Q: The target is a domain of the cation-independent mannose-6-phosphate receptor: LLCGVSDGKQRFDLSALARHSELEQNWEAVDGSQREAEKKHFFINICHRVLQTGQARGCPEDAAVCAVDKNGSKNLGRFISSPTREKGNIQLSYSDGDECGGGQKIITNITLMCKPGDLESAPVLTTSRADGCFYEFEWRTAAACVL

The starting antibody Fv is: VH: QVQLVQSGAEVKKPGASVKVSCKAFGYTFTEYTMHWVRQAPGQGLEWVGWIYPNRGGTWYAQKFQGRVTMTRDTSISTAYMELSRLRSDDTAVYYCAREPWYGYGFFDSWGQGTMVTVSS VL: DIQMTQSPSSVSASVGDRVTIACQASNKIANYLNWYQQRPGKAPQLLIYAASSLQSGVPSRFSGSGSGTDFTLTINSLQPEDFATYYCQQAWTNPSTFGGGTKLEIK

Computed backbone of the complex, before any changes:
């Protein structure tokens, strides 16, 4: 597996966003569209499983995105595919998450968009499908800029 | 009022299994993680693992992997811990304790404890 | 696994004294450090969570401080009912781990 993508002309490397050490923190997002007691917290890593620390300590070991709420934690997808180019952006698709009904497993897509000079931004939840089987985040970051 | 009521004391032989129950009162059972913690006579506290009651997910300390099973029955708000292939050093009081889901990992209510004695 | 080293293992003090108990983690745990009181023959009871937050119903003479690796429980104006064993607990990573305990004896 690669933590970058090349189309033969341009090269991209997302490894600056990867978190490997328990001294680091997962990236986080919150679904603020729900009541406080029903809020989901999302813990995200790039090209790596989430770190099982703090509020993410109960996340499944192999999740690259993990949702936590009052009912426990869910695996929202694993890092088992390399990033791809999509319409001038980078897409990281995490698949083979927890079962979500009808034999389906949860998939999470992260669309990373170049924002020169900004490595301190965070992913933003943009889609949470009603059947619970698909999540999408957008992330503007310098890490998504061409090398 | 929040209360966790555990099953009674057990005396077992080495090699046997024990299953301790913990019945929850006064709160929504599925909204809190249930932990199990043990304490050998005269010793400190040792964490065994946890279970999410709603979905049944578990995490066990490595020392207990392969010997402990945590389950629950949400219809009667009861968590269970089963420990197999018992040894004399498993002699301890076993506590259940609940953790609020919001994540500092503290145990704000504890059961009264269940003494498990393993002797030949 | 993160080891928790608690000191002293025991202390004798008089009613009215100020007592401090230390807890050190083998790796950084942010403020995921909780304190419990255990009276003889009873289950532990939560005193302090998140290093410094006082649990509801706990007397204000108890306080906690610290972050990272070094944490302290302080009891101001010790009372007779404070005779107990005190434990720290880290909850930053699984497995959760406890300090070895501090037995507080009242003179």
């Amino acid at each position: 597996l690669l933590c970058g993508v090349s189309d033969g002309k341009q090269r991209f490397d997302l490894s600056a966003l990867a978190r490997h050490s328990e001294l680091e923190q997962n990236w986080e997002a919150v679904d603020g569209s729900q009541r406080e007691a029903e809020k989901k917290h999302f813990f995200i890593n790039i090209c790596h499983r989430v770190l099982q620390t703090g509020q993410a300590r109960g996340c499944p070991e192999d999740a690259a995105v993990c949702a936590v709420d009052k009912n426990g934690s869910k695996n929202l997808g694993r890092f088992i595919s390399s990033p791809t180019r999509e319409k001038g952006n980078i897409q990281l698709s995490y698949s083979d998450g927890d079962e979500c009904g009808g034999g389906q497993k949860i998939i999470t897509n992260i669309t990373l968009m170049c924002k020169p000079g900004d490595l301190e931004s965070a992913p933003v939840l943009t889609t949470s499908r009603a059947d619970g089987c698909f999540y999408e985040f957008e992330w503007r970051t310098a890490a998504a800029c061409v090398l | 009022q929040v209360q966790l009521v555990q099953s009674g004391a057990e005396v077992k032989k080495p090699g046997a299994s024990v299953k301790v129950s913990c019945k929850a009162f006064g709160y929504t059972f599925t909204e809190y993680t249930m932990h199990w913690v043990r304490q050998a006579p005269g010793q400190g506290l040792e964490w065994v693992g946890w279970i999410y009651p709603n979905r049944g997910g578990t995490w066990y300390a490595q020392k207990f992997q392969g010997r402990v099973t945590m389950t629950r029955d949400t219809s009667i708000s009861t968590a269970y811990m089963e420990l197999s292939r018992l040894r004399s050093d498993d002699t301890a009081v076993y506590y259940c304790a609940r953790e609020p889901w919001y994540g500092y990992g503290f145990f704000d209510s504890w059961g009264q404890g269940t003494m498990v004695t393993v002797s030949s | 696994d993160i080891q928790m080293t608690q000191s002293p293992s025991s202390v004798s003090a008089s009613v009215g004294d100020r007592v401090t108990i230390a807890c050190q983690a083998s790796n950084k745990i942010a403020n995921y450090l909780n304190w419990y009181q255990q009276r003889p023959g009873k289950a532990p009871q939560l005193l302090i969570y998140a290093a410094s937050s006082l649990q509801s119903g706990v007397p204000s003479r108890f306080s906690g401080s610290g972050s990272g690796t070094d944490f302290t429980l302080t009891i101001n104006s010790l009372q007779p009912e404070d005779f107990a064993t005190y434990y720290c607990q880290q909850a930053w990573t699984n497995p959760s781990t406890f300090g070895g305990g501090t037995k507080l004896e009242i003179k």

A: The structures and binding effects described here, however plausible, are computed rather than measured.

Q: With each chain numbered sequentially, what does light K28->F do in the first round?

A: Light K28, in CDR-L1, rests against target L23. The mutation is predicted to strengthen binding and enters the template. Phenylalanine keeps that contact, and a nonpolar ring probably suits the leucine better than a charged side chain does. Hydrogen bonds also appear from light N27 to target E22 and from heavy Y102 to target E28.

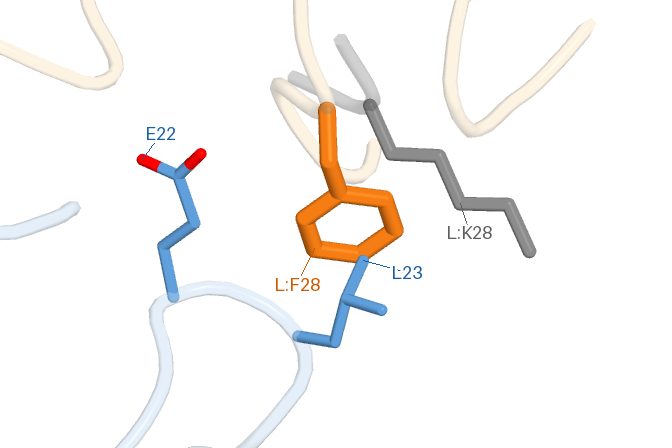
Light K28->F beside target E22 and L23, with the old side chain gray, the new one orange and target residues blue. The close-ups each come from a single predicted structure, whose polar contacts are dashed; the text goes by what most predictions agree on, which may be fewer bonds.

Q: What about light N94->I?

A: This CDR-L3 asparagine lies against R57, in a target loop. Predicted binding is unchanged, so the template stays. Isoleucine touches the same arginine, apparently to no advantage.

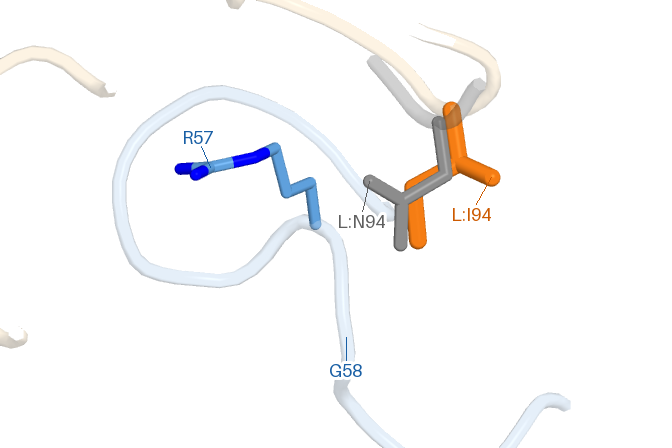
Light N94->I with target R57 and G58.

Q: And light N94->D?

A: Starting from the same contact with target R57, this mutation is disfavored by the calculation and dropped. Aspartate forms a salt bridge with the arginine, but heavy W50 loses target G58, and heavy N54 and R55 lose contacts with target N71. Those losses may outweigh the new charge pair.

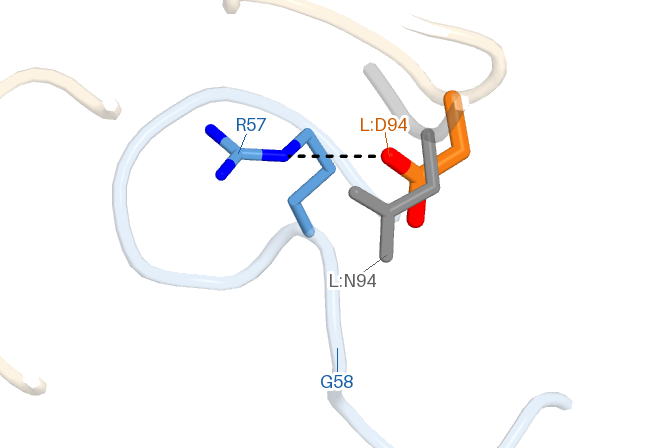
Light N94->D with target R57 and G58.

Q: How does light N94->L compare?

A: The asparagine next to target R57 is again replaced, and predicted binding is improved. Leucine joins the template, lying against the arginine. Its shape may fit the arginine's hydrocarbon stretch; being nonpolar seems insufficient, since isoleucine, which branches closer to the backbone, brings no gain.

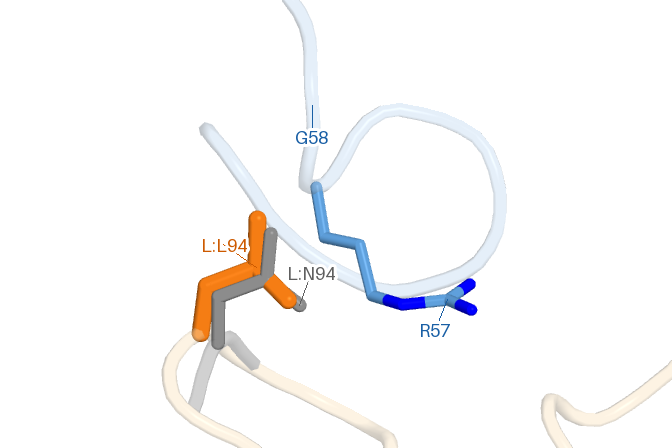
Light N94->L with target R57 and G58.

Q: What happens with heavy E31->Y and light A30->N together?

A: Heavy E31, in CDR-H1, only grazes target K70, and light A30, in CDR-L1, has no lasting contact. The pair is predicted to be deleterious and is set aside. The tyrosine meets target A37 and K70 and hydrogen-bonds to target E38, while the asparagine brushes target Q25. These added contacts do not explain the decline, and neither mutation can be blamed alone.

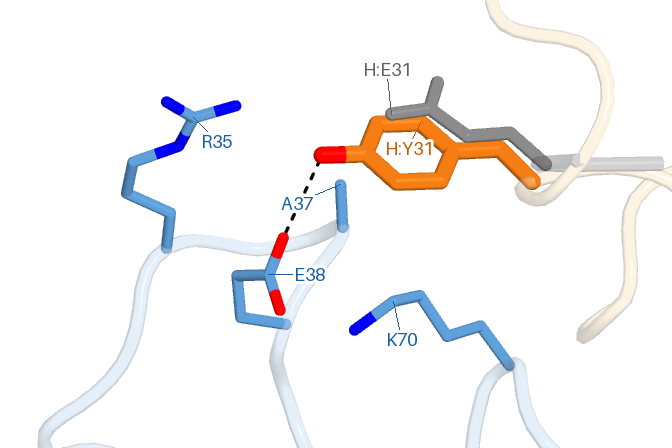
Heavy E31->Y among target R35, A37, E38 and K70.

Q: Suppose light A30->N comes with light A91->D instead?

A: Light A30 has no regular partner, whereas the backbone of light A91, in CDR-L3, hydrogen-bonds to target R57. Predicted binding is sharply reduced, and the template keeps both alanines. The complex cannot be modelled reliably, so new contacts are unknown. Burying a charge near that hydrogen bond could be costly, but this round does not separate the mutations.

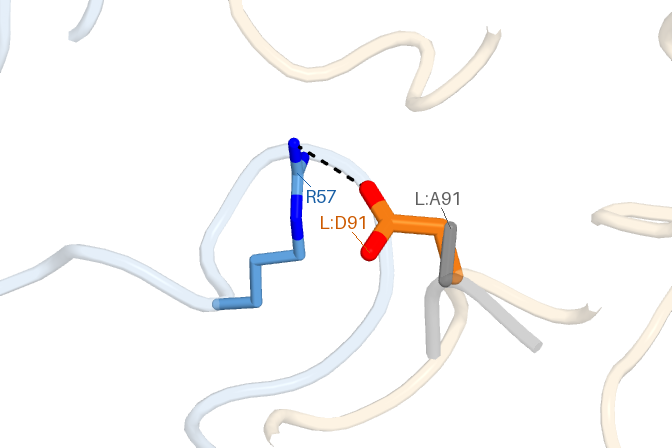
Light A91->D near target R57.

Q: How do heavy W59->R and light A30->Q fare?

A: Neither heavy W59, in CDR-H2, nor light A30 touches the target consistently. The combination is predicted to be neutral and is not kept. The arginine hydrogen-bonds to the backbone of target G58, and the glutamine just reaches target Q25. These may be peripheral contacts that add little.

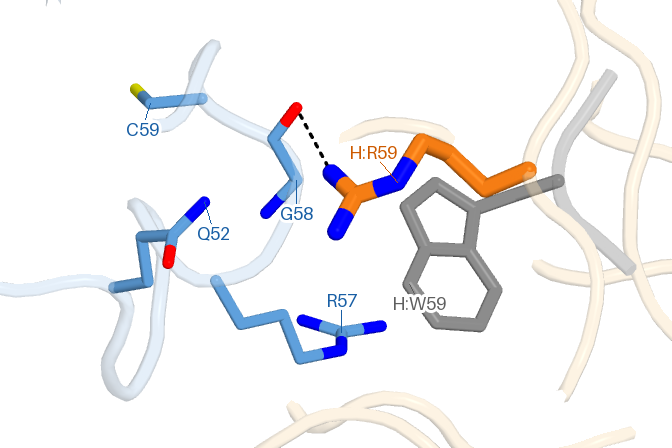
Heavy W59->R with target Q52, R57, G58 and C59.

Q: What of heavy R55->L with heavy G103->S?

A: Heavy R55, in CDR-H2, leans on target N71 and sits near the likewise positive target K74. Heavy G103, in CDR-H3, makes a backbone hydrogen bond to target Q55. The calculation favors the pair, and both enter the template. Leucine preserves the packing and serine the backbone bond. Relief of charge repulsion is a plausible cause, though serine might also stiffen its loop, and their shares cannot be told apart.

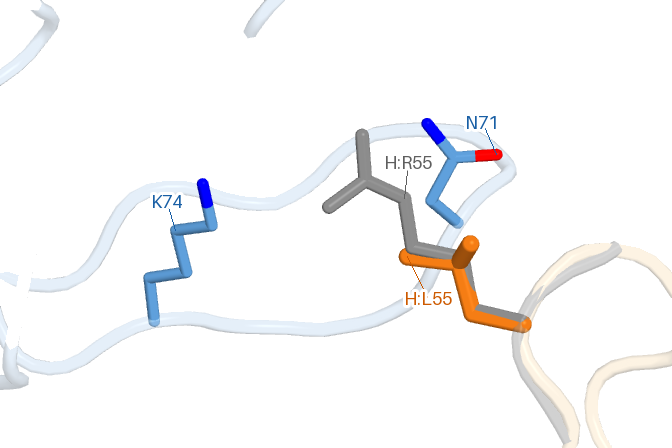
Heavy R55->L beside target N71 and K74.

Q: What does heavy Y102->H do?

A: This CDR-H3 tyrosine hydrogen-bonds to target E28 and H41 and nestles against target H41, F43 and Q55. Predicted binding stays about level, so tyrosine remains. Histidine still touches target H41 and Q55 and hydrogen-bonds to the latter. Neighboring heavy W101 trades some packing for a bond to the backbone of target E36, so gains and losses may cancel.

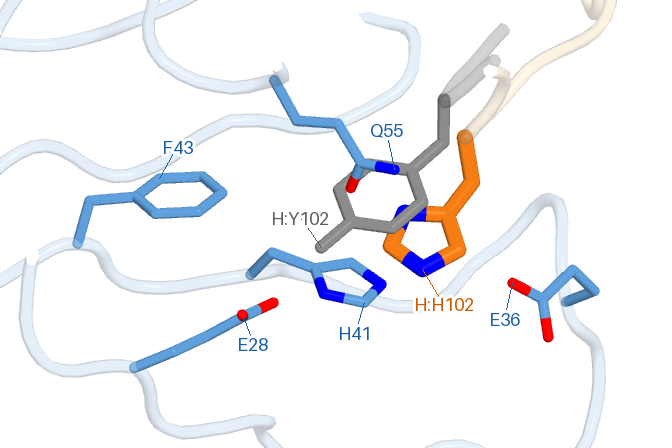
Heavy Y102->H among target E28, E36, H41, F43 and Q55.

Q: And light S96->I?

A: Light S96, in CDR-L3, makes no persistent contact with the target. The calculation shows no clear preference, and serine stays. Isoleucine does not engage the target either, which probably accounts for the result.

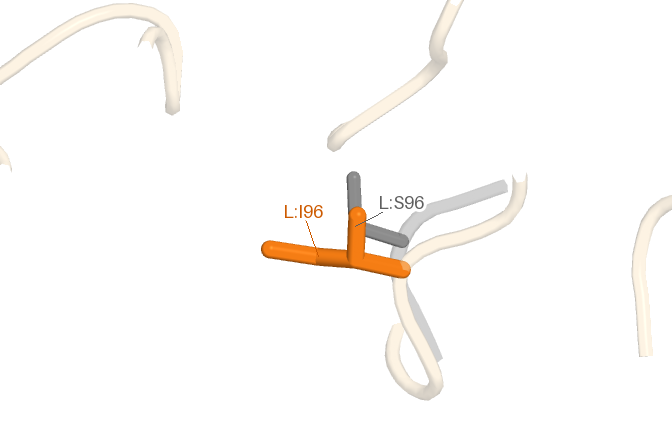
Light S96->I, with no target residue close enough to draw.

Q: What about light S96->Y?

A: Replacing the same unengaged serine is here predicted to be beneficial, and the template takes the tyrosine. It both lies against target R57 and hydrogen-bonds to it. That arginine also gains a bond to the backbone of heavy S103, while losing contact with heavy W50. Tyrosine likely helps by offering a reach and a polar tip that isoleucine lacks.

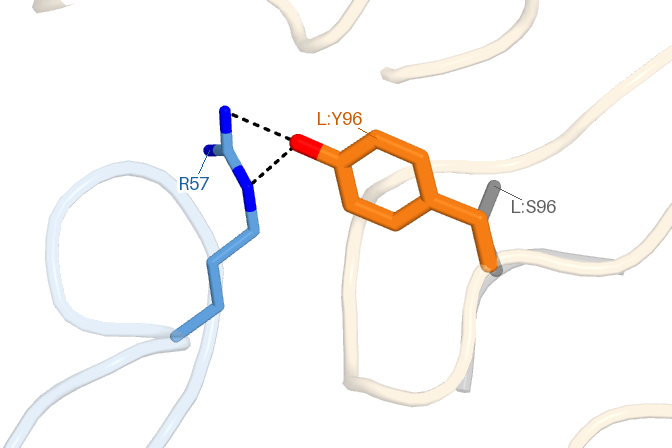
Light S96->Y beside target R57.

Q: How does light F28->Y fare?

A: In the template, light F28 now covers target E22 and L23. Predicted binding is essentially unchanged, and phenylalanine is retained. Tyrosine touches the same residues, suggesting that the ring matters and the hydroxyl adds little.

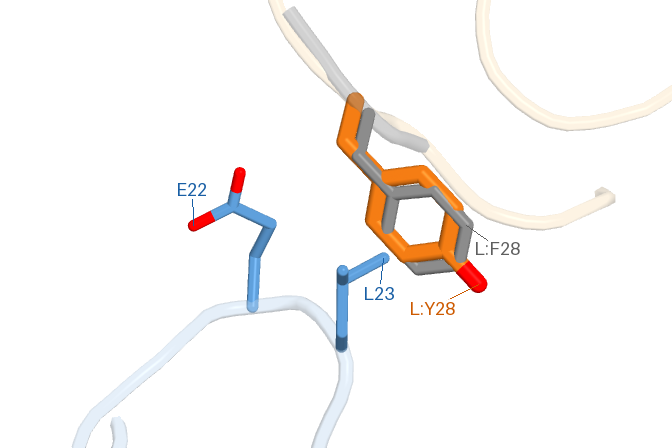
Light F28->Y with target E22 and L23.

Q: What follows from heavy W50->Y?

A: Heavy W50, in CDR-H2, sits against target G58. The mutation is predicted to be neutral, leaving the template as it is. The smaller tyrosine only skims that glycine, so close packing here may not be essential.

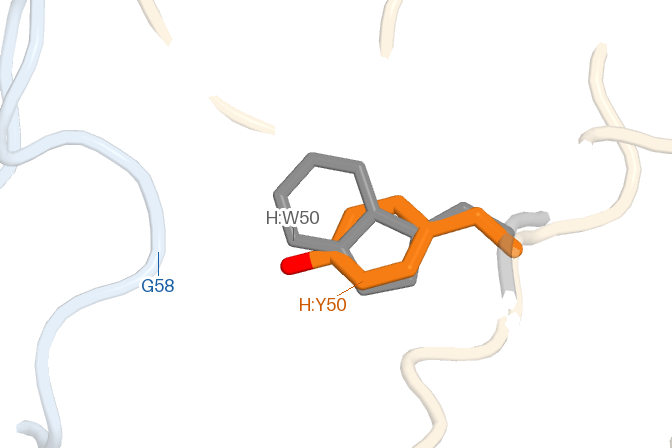
Heavy W50->Y near target G58.

Q: And heavy W101->Q?

A: This CDR-H3 tryptophan spans target H41, V68 and D69, all in strands, and the adjoining target K70. The mutation is predicted to weaken binding greatly and is rejected. No dependable bound structure emerges to show what glutamine touches. Most likely, a smaller, flexible, polar side chain cannot replace the broad ring on this surface.

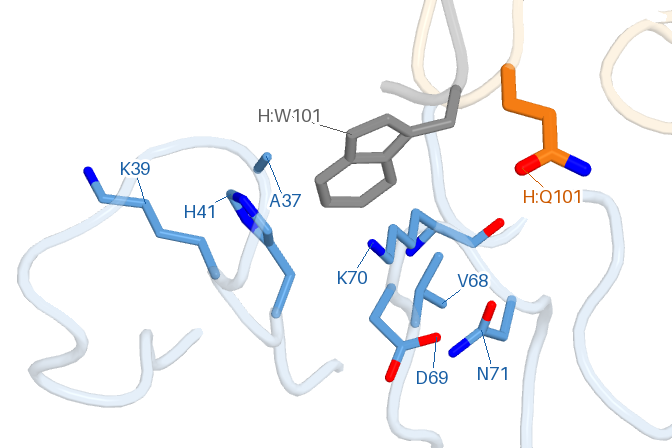
Heavy W101->Q amid target residues including H41, V68, D69 and K70.

Q: Which design is best overall?

A: It carries light K28->F, N94->L and S96->Y with heavy R55->L and G103->S. Its predicted binding is far stronger than the starting design's, and its interface is modelled with confidence. The sequence is: VH: QVQLVQSGAEVKKPGASVKVSCKAFGYTFTEYTMHWVRQAPGQGLEWVGWIYPNLGGTWYAQKFQGRVTMTRDTSISTAYMELSRLRSDDTAVYYCAREPWYSYGFFDSWGQGTMVTVSS VL: DIQMTQSPSSVSASVGDRVTIACQASNFIANYLNWYQQRPGKAPQLLIYAASSLQSGVPSRFSGSGSGTDFTLTINSLQPEDFATYYCQQAWTLPYTFGGGTKLEIK

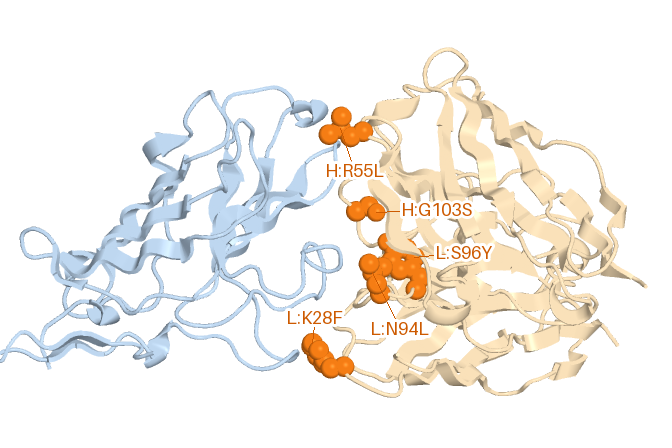
The final complex, with the target pale blue, the binder pale orange and side chains that differ from the start as orange spheres.

Q: What does this target want from a binder?

A: The predictions favor surrounding target R57 with a salt bridge from heavy E99, backbone hydrogen bonds from light A91 and heavy S103, leucine at light 94 and tyrosine at light 96. Light Y32 and W92 hold the nearby target stretch from T53 to Q55.

They also favor tryptophan at heavy 101 over the target's strands, an aromatic ring at light 28 against target L23, and uncharged leucine at heavy 55 together with serine at heavy 103. Heavy 50 and 102 tolerate the smaller rings tried.

They disfavor glutamine at heavy 101, aspartate at light 94, and asparagine at light 30 paired with either tyrosine at heavy 31 or aspartate at light 91. Around target R57, they prefer a well-fitted side chain to extra negative charge.